The starting design is an antibody Fv modeled against an RNA-binding protein from Desulfobulbaceae bacterium A2, or possibly one domain of it.

Target: MCQIRVVLEEDGKQTTVMEQVTGLEVARDGVRLSTFFEAPLILPAVRISRIDFLAGTVVLTGEHADATTS

Starting design: VH: EVQLQESGPSLVKPSQTLSLTCSVTGVSITSKFLNWIRKFPGNKFEYMGYIFTKRLKYYNPSLKSRISFTRDTSKNQFYLKLNSVTTEDTATYYCAIGTLSIWGAGTTVTVSS VL: DVVMTQSPVSLPVSLGDQASISCRSSQSLLDGFGNQNLHWFLQKPGQSPKLLIYKASNRVSGVPDRFSGSGSGTDFTFKISRVEAEDLGVYFCFQLYELPVTFGGGTKLEIK

This is the structural model for those sequences.
């Protein structure tokens, strides 16, 4: 079974946001993540940076990430 | 077994800063959404916001200028500061994790002269 | 903000009765995956809130099957098929479709 994992990347480091994600909905105000077993999780002010289909990983970053934050 | 416990003062004077701690046992807070909620007299709940990392936080716009969240993963604790309190901030304060799936029992804070 | 309207405010019952609680939202809580982002919890005096139903109709693990939820869009219902003494307390709906999270005003389930 493919296990989809969503991570947040900050300053080159990744933090796992959610595992076993069944859906990701991009909305104007952020991203909504769905699983089978919980209420959906809402992340304001993030965007998809990249998706690695082989690893089953979606990488999020802050919306309009500021180059001065580090 | 996952447990959350709120702690802090039960009485705060107007204009002061309310500081509360949520202590978590049974799970690491590192990859968890860490929420604060309050209940006013009359069973009216208000969502205050969450912290996930120091850079990924949400504050309810109704509180944004007065509220801040921090966490300490080494102590497995997260914190609420609410500045410039008034009697309208009298409420029971709860912490919760995830998508509000597990809550603490709450701590009652009265704002009074 | 999404306004949540819950009724009744107080629901007196006899043990063994069915109980029914209504929750209405000011906008649809349906997402693009077909989830109804309306959830229910119970709070007893002096205790932590306990999540019972998520996504309108899914029972949290360990919640007895006498508890059920239904509804779609803006209109939702929570039911207890046969009320037991341990079920007494205040029931709340809440939405997690958009931030901030918002809550119904509560329904007190009590013995008449």
């Amino acid at each position: 079974m493919c296990q989809i994992r969503v991570v947040l990347e900050e300053d080159g480091k990744q933090t796992t946001v959610m595992e076993q994600v069944t859906g990701l909905e991009v909305a104007r105000d952020g991203v909504r993540l769905s699983t089978f077993f919980e209420a959906p999780l809402i992340l304001p002010a993030v965007r998809i940076s990249r998706i690695d289909f082989l690893a089953g990983t979606v990488v999020l970053t802050g919306e309009h990430a500021d180059a001065t934050t580090s | 077994e996952v447990q959350l416990q709120e702690s802090g003062p039960s009485l705060v004077k107007p204009s002061q800063t309310l500081s509360l701690t949520c202590s978590v046992t049974g799970v690491s807070i590192t990859s968890k959404f860490l929420n604060w909620i309050r209940k006013f007299p009359g069973n009216k709940f208000e969502y205050m916001g969450y912290i996930f990392t120091k850079r990924l936080k949400y504050y309810n716009p109704s509180l944004k200028s007065r509220i801040s969240f921090t966490r300490d993963t080494s102590k497995n604790q997260f914190y609420l500061k609410l500045n410039s309190v008034t009697t309208e901030d009298t409420a029971t304060y709860y912490c919760a994790i995830g998508t509000l799936s597990i809550w603490g029992a709450g701590t009652t804070v009265t704002v009074s002269s | 903000d999404v306004v949540m309207t819950q009724s009744p405010v107080s629901l007196p019952v006899s043990l063994g009765d069915q109980a029914s609680i209504s929750c209405r939202s000011s906008q649809s809580l349906l997402d693009g995956f077909g989830n109804q982002n309306l959830h229910w919890f119970l709070q007893k005096p002096g205790q932590s809130p306990k999540l019972l139903i998520y996504k309108a109709s899914n029972r949290v693990s360990g919640v007895p099957d006498r508890f059920s939820g239904s509804g779609s869009g803006t209109d939702f219902t929570f039911k207890i098929s046969r009320v037991e003494a341990e079920d007494l307390g205040v029931y709340f709906c809440f939405q997690l479709y958009e931030l901030p999270v918002t809550f119904g005003g509560g329904t007190k389930l009590e013995i008449k």

Residues are numbered sequentially along each chain. The heavy chain lies mainly on the target's strands, covering L8, V17, L41 and L43. The light chain meets the target's F36–P40 loop and reaches the strands around E25 and R32. All structures here are computed, so every effect on binding is a prediction rather than a measurement. Each step modifies the parent, the best design so far.

## Step 1: Heavy T53S and T99S

Heavy T53 hydrogen-bonds to target E10, and heavy T99 packs against target A39 and L41. Changing both to serine leaves predicted binding about level, and the parent stays. S53 only grazes target L8 and E10, while S99 leaves L41 but bonds to the A39 backbone. Losses and gains may cancel.

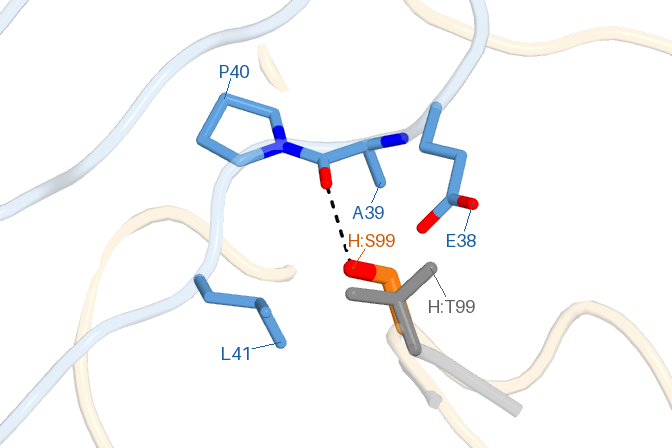
Heavy T99S beside target A39 and L41, with the old side chain gray, the new one orange and target residues blue. In every panel, a dashed line is a polar contact in that particular model; only those that persist from model to model count as bonds in the text.

## Step 2: Light Y54V

Light Y54, a framework residue, rests on target F37 and E38 and hydrogen-bonds to the F36 backbone. The valine variant is a comparable predicted binder and is not kept. V54 hardly reaches the loop, but light K55 takes up a bond to the F36 backbone, perhaps compensating.

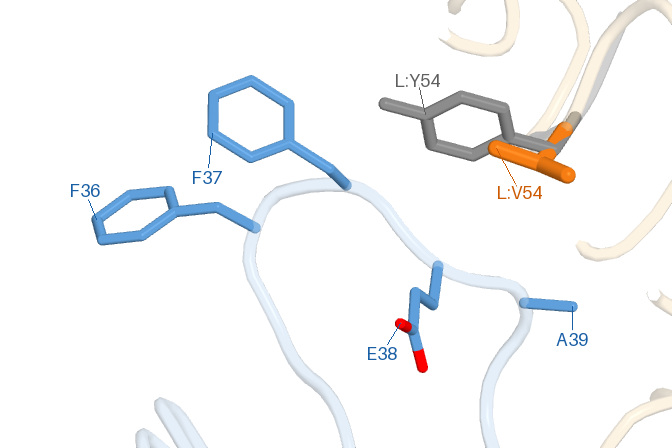
Light Y54V beside target F36 through A39.

## Step 3: Light F33L

In CDR-L1, light F33 lies across target G23, L24 and E25. Leucine gives a better predicted binder, which becomes the parent. It covers the same residues, while light D31 gains a salt bridge to target R32 and heavy Y50 loses its bond to the target I42 backbone. A smaller, flexible hydrophobic group may let the loop settle more comfortably on this strand.

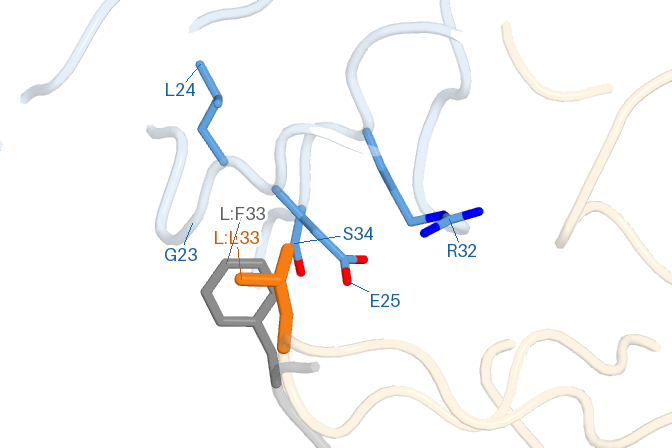
Light F33L with target G23, L24, E25 and R32.

## Step 4: Light N35L

Light N35 hydrogen-bonds to target S34 and packs against P40. With leucine, the design is a far poorer predicted binder and is discarded. The model finds no reliable placement for it. Leucine is close to asparagine in size but has no side-chain hydrogen bonds, suggesting that the site, or CDR-L1 itself, needs a polar group.

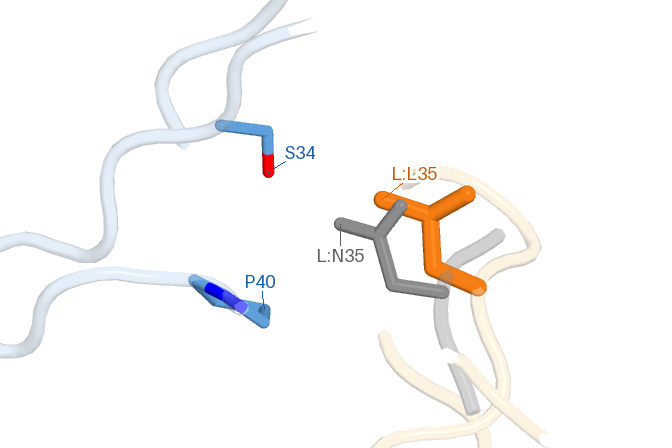
Light N35L near target S34 and P40.

## Step 5: Heavy F33P

Heavy F33, in CDR-H1, covers the target's hydrophobic V17, L41 and L43. Proline makes little difference to predicted binding, so phenylalanine remains. P33 reaches only L41, and heavy F52 slips off target L8 and T15. New bonds from heavy Y50 and T99 to the target backbone may offset the lost packing.

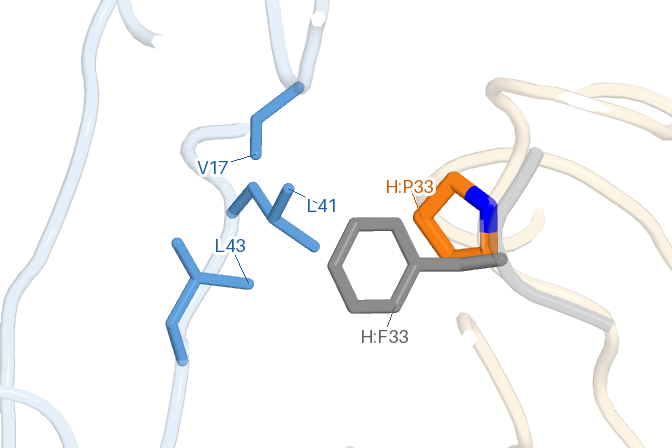
Heavy F33P facing target V17, L41 and L43.

## Step 6: Light N58S

Light N58, in CDR-L2, has no lasting contact with the target. The serine variant is an equivalent predicted binder, and the parent is retained. Serine makes no steady contact either, which probably explains the indifference.

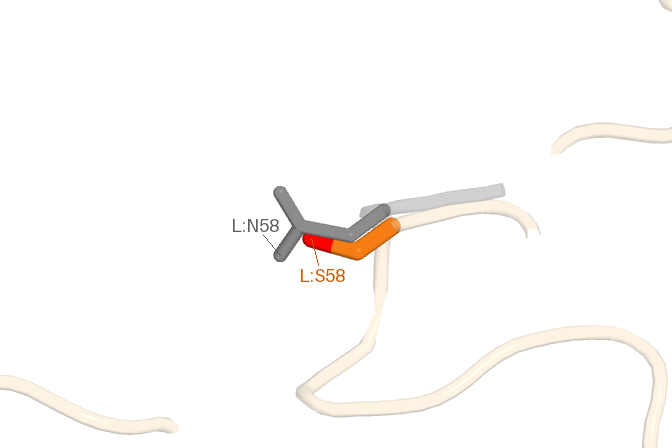
Light N58S, with no target residue close enough to draw.

## Step 7: Light N35H and N37Y

Light N35 engages target S34 and P40, while light N37 brushes R32 and P40. Together the replacements make a much poorer predicted binder, which is dropped. Its docking is too uncertain to assign contacts. Two rings may crowd the space around P40, though neither can be blamed individually.

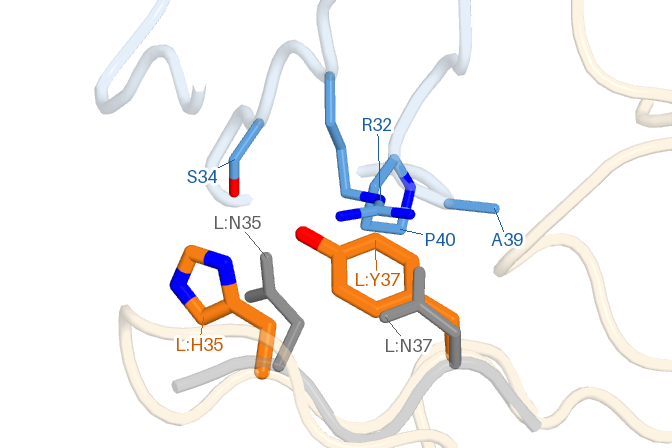
Light N35H and N37Y laid onto the parent's pose, near target R32, S34 and P40.

## Step 8: Light L33K and Y97D

Light L33 covers target G23 through E25. Light Y97, in CDR-L3, packs against target R32 and bonds to it through its own backbone. This variant is a far poorer predicted binder and is set aside. No dependable pose emerges. Although the new charges look complementary to target E25 and R32, either replacement may sacrifice packing that matters more.

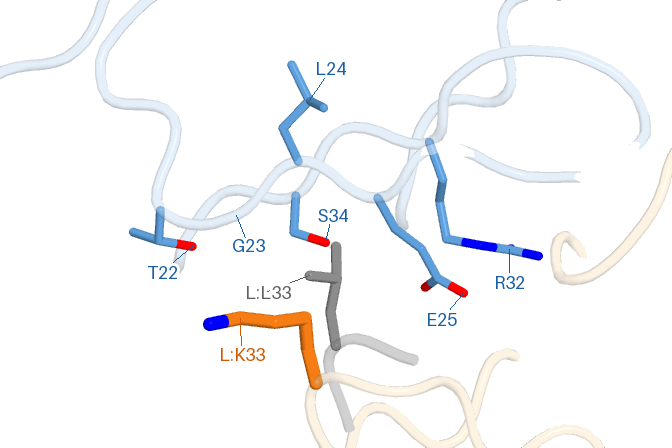
Light L33K near target G23, L24 and E25.

## Step 9: Heavy F52Y

Heavy F52, in CDR-H2, sits on target L8, T15 and V17. Adding a hydroxyl yields a poorer predicted binder, so phenylalanine stays. Y52 bonds to the target T16 backbone but loses T15. The new bond may not repay the cost of burying a polar group and disturbing the packing.

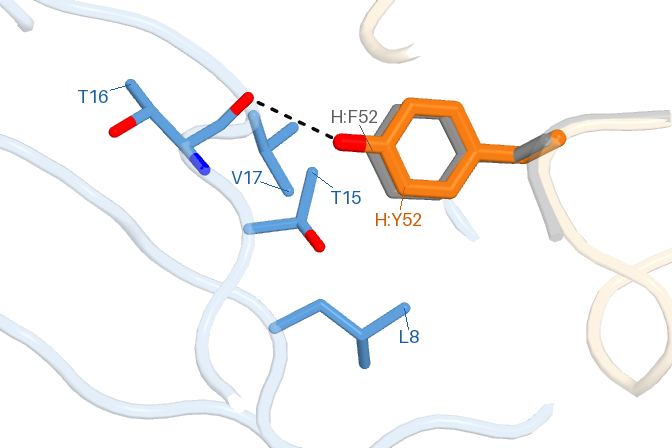
Heavy F52Y against target L8, T15, T16 and V17.

## Step 10: Light D31N

Light D31 forms a salt bridge with target R32 but also lies near the like-charged E25. The neutral amide variant is a poorer predicted binder and is not adopted. N31 makes only glancing contacts, and light N35 loses its bond to target S34. Attraction to R32, or support for the loop's shape, seems to outweigh repulsion from E25.

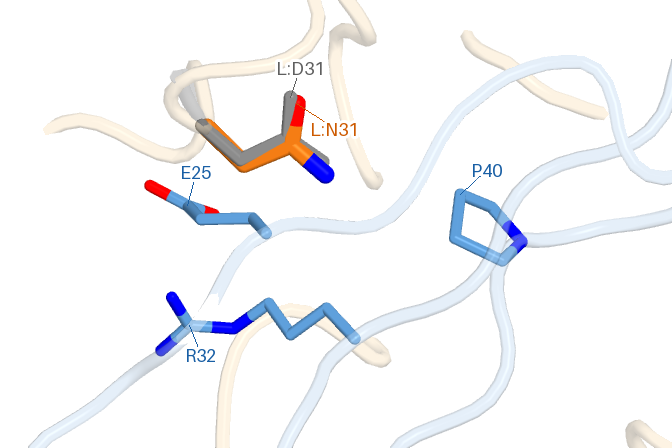
Light D31N among target E25, R32 and P40.

## Step 11: Light L33V and L99F

Light L33 lies on target G23 through E25, and light L99 on I42 and P44. The combination is a much poorer predicted binder, leaving the parent in place. F99 keeps the same partners, but V33 only skims target G23 and S34, and light D31 loses its salt bridge. Valine may be too short, although phenylalanine's bulk could also contribute.

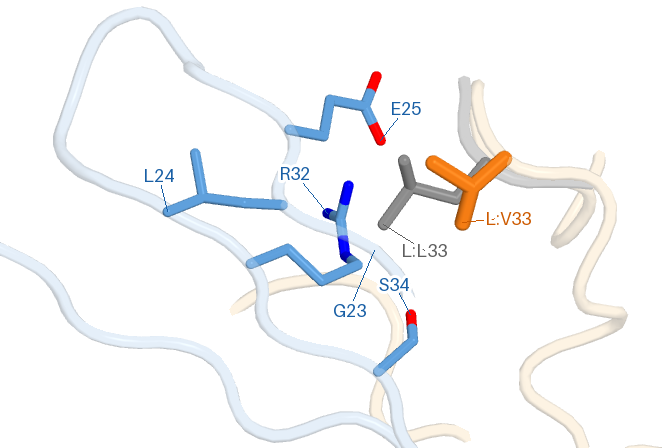
Light L33V near target G23, L24, E25 and S34.

## Step 12: Light D31Q

The parent's light D31 pairs with target R32, close to E25. Glutamine produces a far poorer predicted binder and is rejected. Q31 packs on target R32 and P40, but light G32 loses its backbone bond to E25, and light L33 leaves G23 and L24. Like asparagine, glutamine removes the charge, and its extra length probably displaces the loop as well.

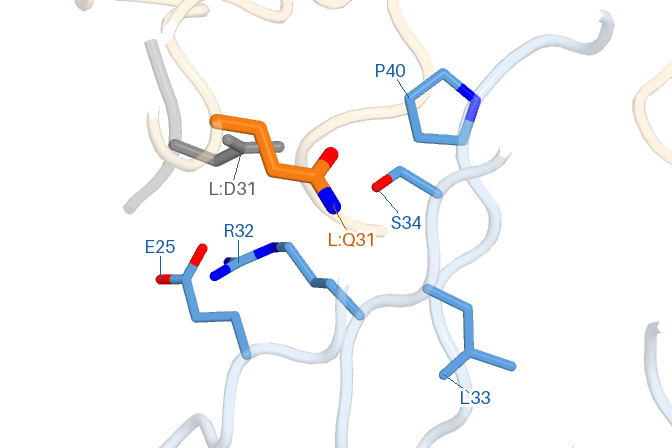
Light D31Q among target E25, R32 and P40.

## Step 13: Light K55F and Y97D

Light K55 bonds to the target T35 backbone and packs against P40, while light Y97 rests on R32. The result is a much poorer predicted binder and goes no further. The complex cannot be modeled with confidence. Y97D, shared with step 8, is a suspect, but phenylalanine also cannot donate lysine's hydrogen bond.

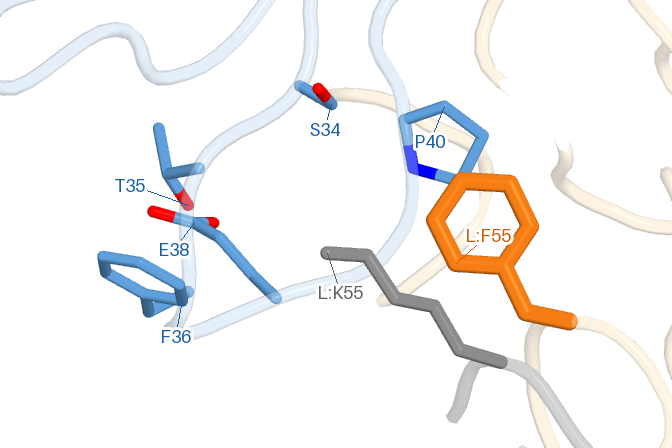
Light K55F near target T35, F36 and P40.

## Step 14: Heavy L56Y

Heavy L56, in CDR-H2, packs on target L8 and V46. With tyrosine, the design is a better predicted binder and takes over as parent. Y56 keeps both contacts and bonds to the target P44 backbone, while heavy T53 gains target T15. Retained packing plus a polar anchor plausibly explains the gain. It comes despite heavy Y50 leaving P44, light D31 losing its salt bridge and light N35 losing its bond to S34.

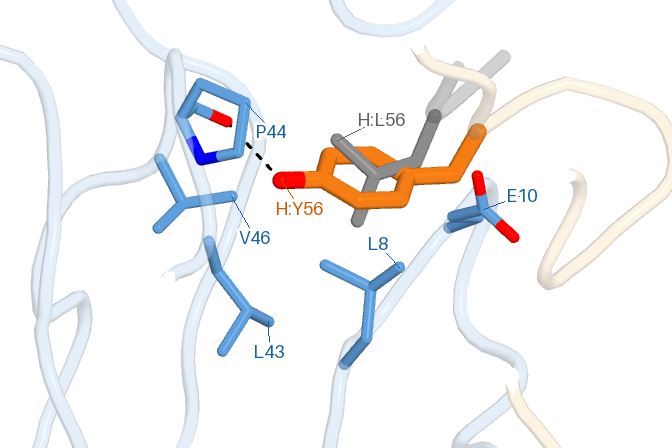
Heavy L56Y beside target L8, P44 and V46.

## Step 15: Light N37E

Light N37 packs against target P40. The glutamate variant is a far poorer predicted binder, so asparagine is retained. E37 still meets P40, and some contacts return, including the light D31 salt bridge. However, light N35 and K55 lose P40, and light Y97 loses target R32. A longer, charged side chain probably unsettles its neighbors' packing.

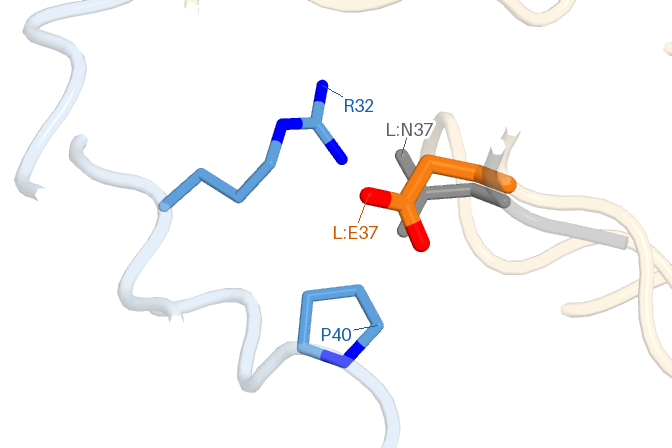
Light N37E near target R32 and P40.

## Step 16: Heavy S31E and light Y54P

Heavy S31 grazes target T15 and T16, while light Y54 lines F37 through A39 and bonds to the F36 backbone. The pair gives a better predicted binder, and both are carried forward. E31 packs on T15 and T16 and bonds to the T16 backbone. P54 touches only A39, with light K55 again taking over at F36. Glutamate's reach offers a plausible explanation, but neither replacement is tested alone.

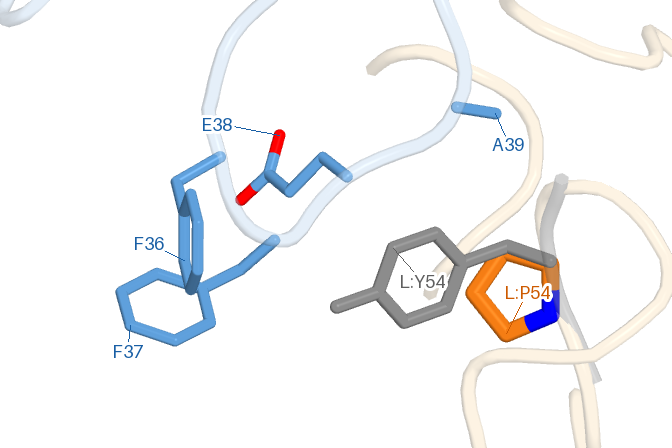
Light Y54P beside target F36 through A39.

## Step 17: Heavy K57Y and Y59T

Heavy K57 touches target T69, and heavy Y59 has no steady partner. This variant is a similar predicted binder, and the parent stands. Y57 just brushes target T68, T59 makes no lasting contact, and heavy Y56 picks up target A67. Contacts with the target's tail appear to matter little.

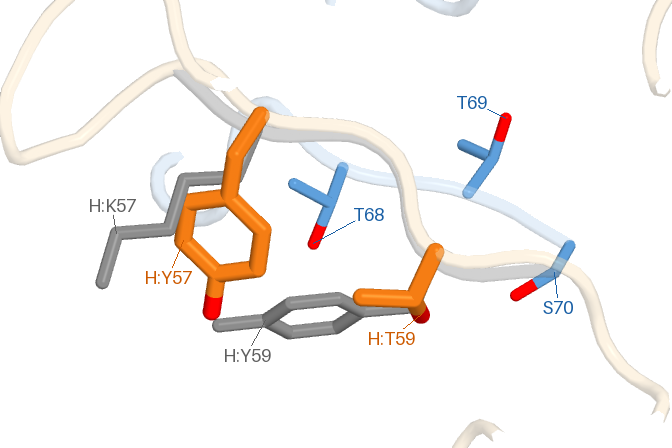
Heavy K57Y and Y59T near target T68, T69 and S70.

## The resulting design

The best design comes from step 16 and carries heavy S31E and L56Y with light F33L and Y54P. It is a far better predicted binder than the start, with a confidently modeled interface.

Final design: VH: EVQLQESGPSLVKPSQTLSLTCSVTGVSITEKFLNWIRKFPGNKFEYMGYIFTKRYKYYNPSLKSRISFTRDTSKNQFYLKLNSVTTEDTATYYCAIGTLSIWGAGTTVTVSS VL: DVVMTQSPVSLPVSLGDQASISCRSSQSLLDGLGNQNLHWFLQKPGQSPKLLIPKASNRVSGVPDRFSGSGSGTDFTFKISRVEAEDLGVYFCFQLYELPVTFGGGTKLEIK

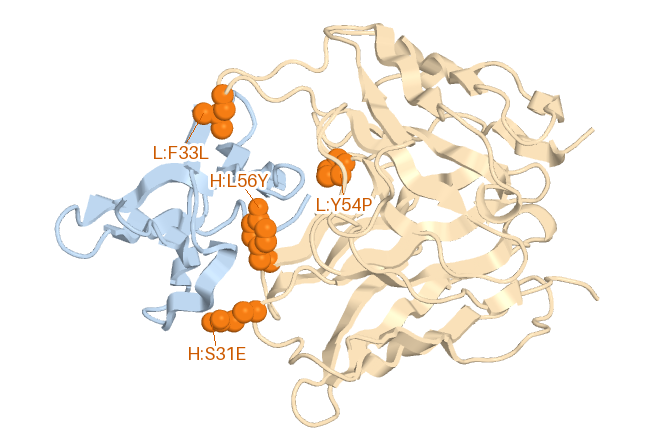
The final complex, with the target pale blue, the binder pale orange and side chains that differ from the start as orange spheres.

## What the target favors

On the target's strands, the predictions favor hydrophobic packing supplemented by bonds to the backbone. That means phenylalanine at heavy 52 over target L8 and V17, tyrosine at heavy 56 reaching P44, and leucine at light 33 along G23 through E25. Glutamate at heavy 31, beside target T16, is favored in combination with proline at light 54.

Around target R32 and P40, the predictions favor short polar side chains: aspartate at light 31 and asparagine at light 35 and 37. These may matter partly for loop shape, since the light 31 salt bridge and the light 35 bond to S34 are absent from the final model. Light K55, Y97 and L99 are best retained, though they are tested only in paired replacements.

Heavy 33 and light 54 tolerate smaller residues, and the periphery is permissive. The changes to avoid are neutralizing light D31, adding a hydroxyl at heavy 52, and putting greasy, bulky or charged groups in place of the asparagines beside target P40.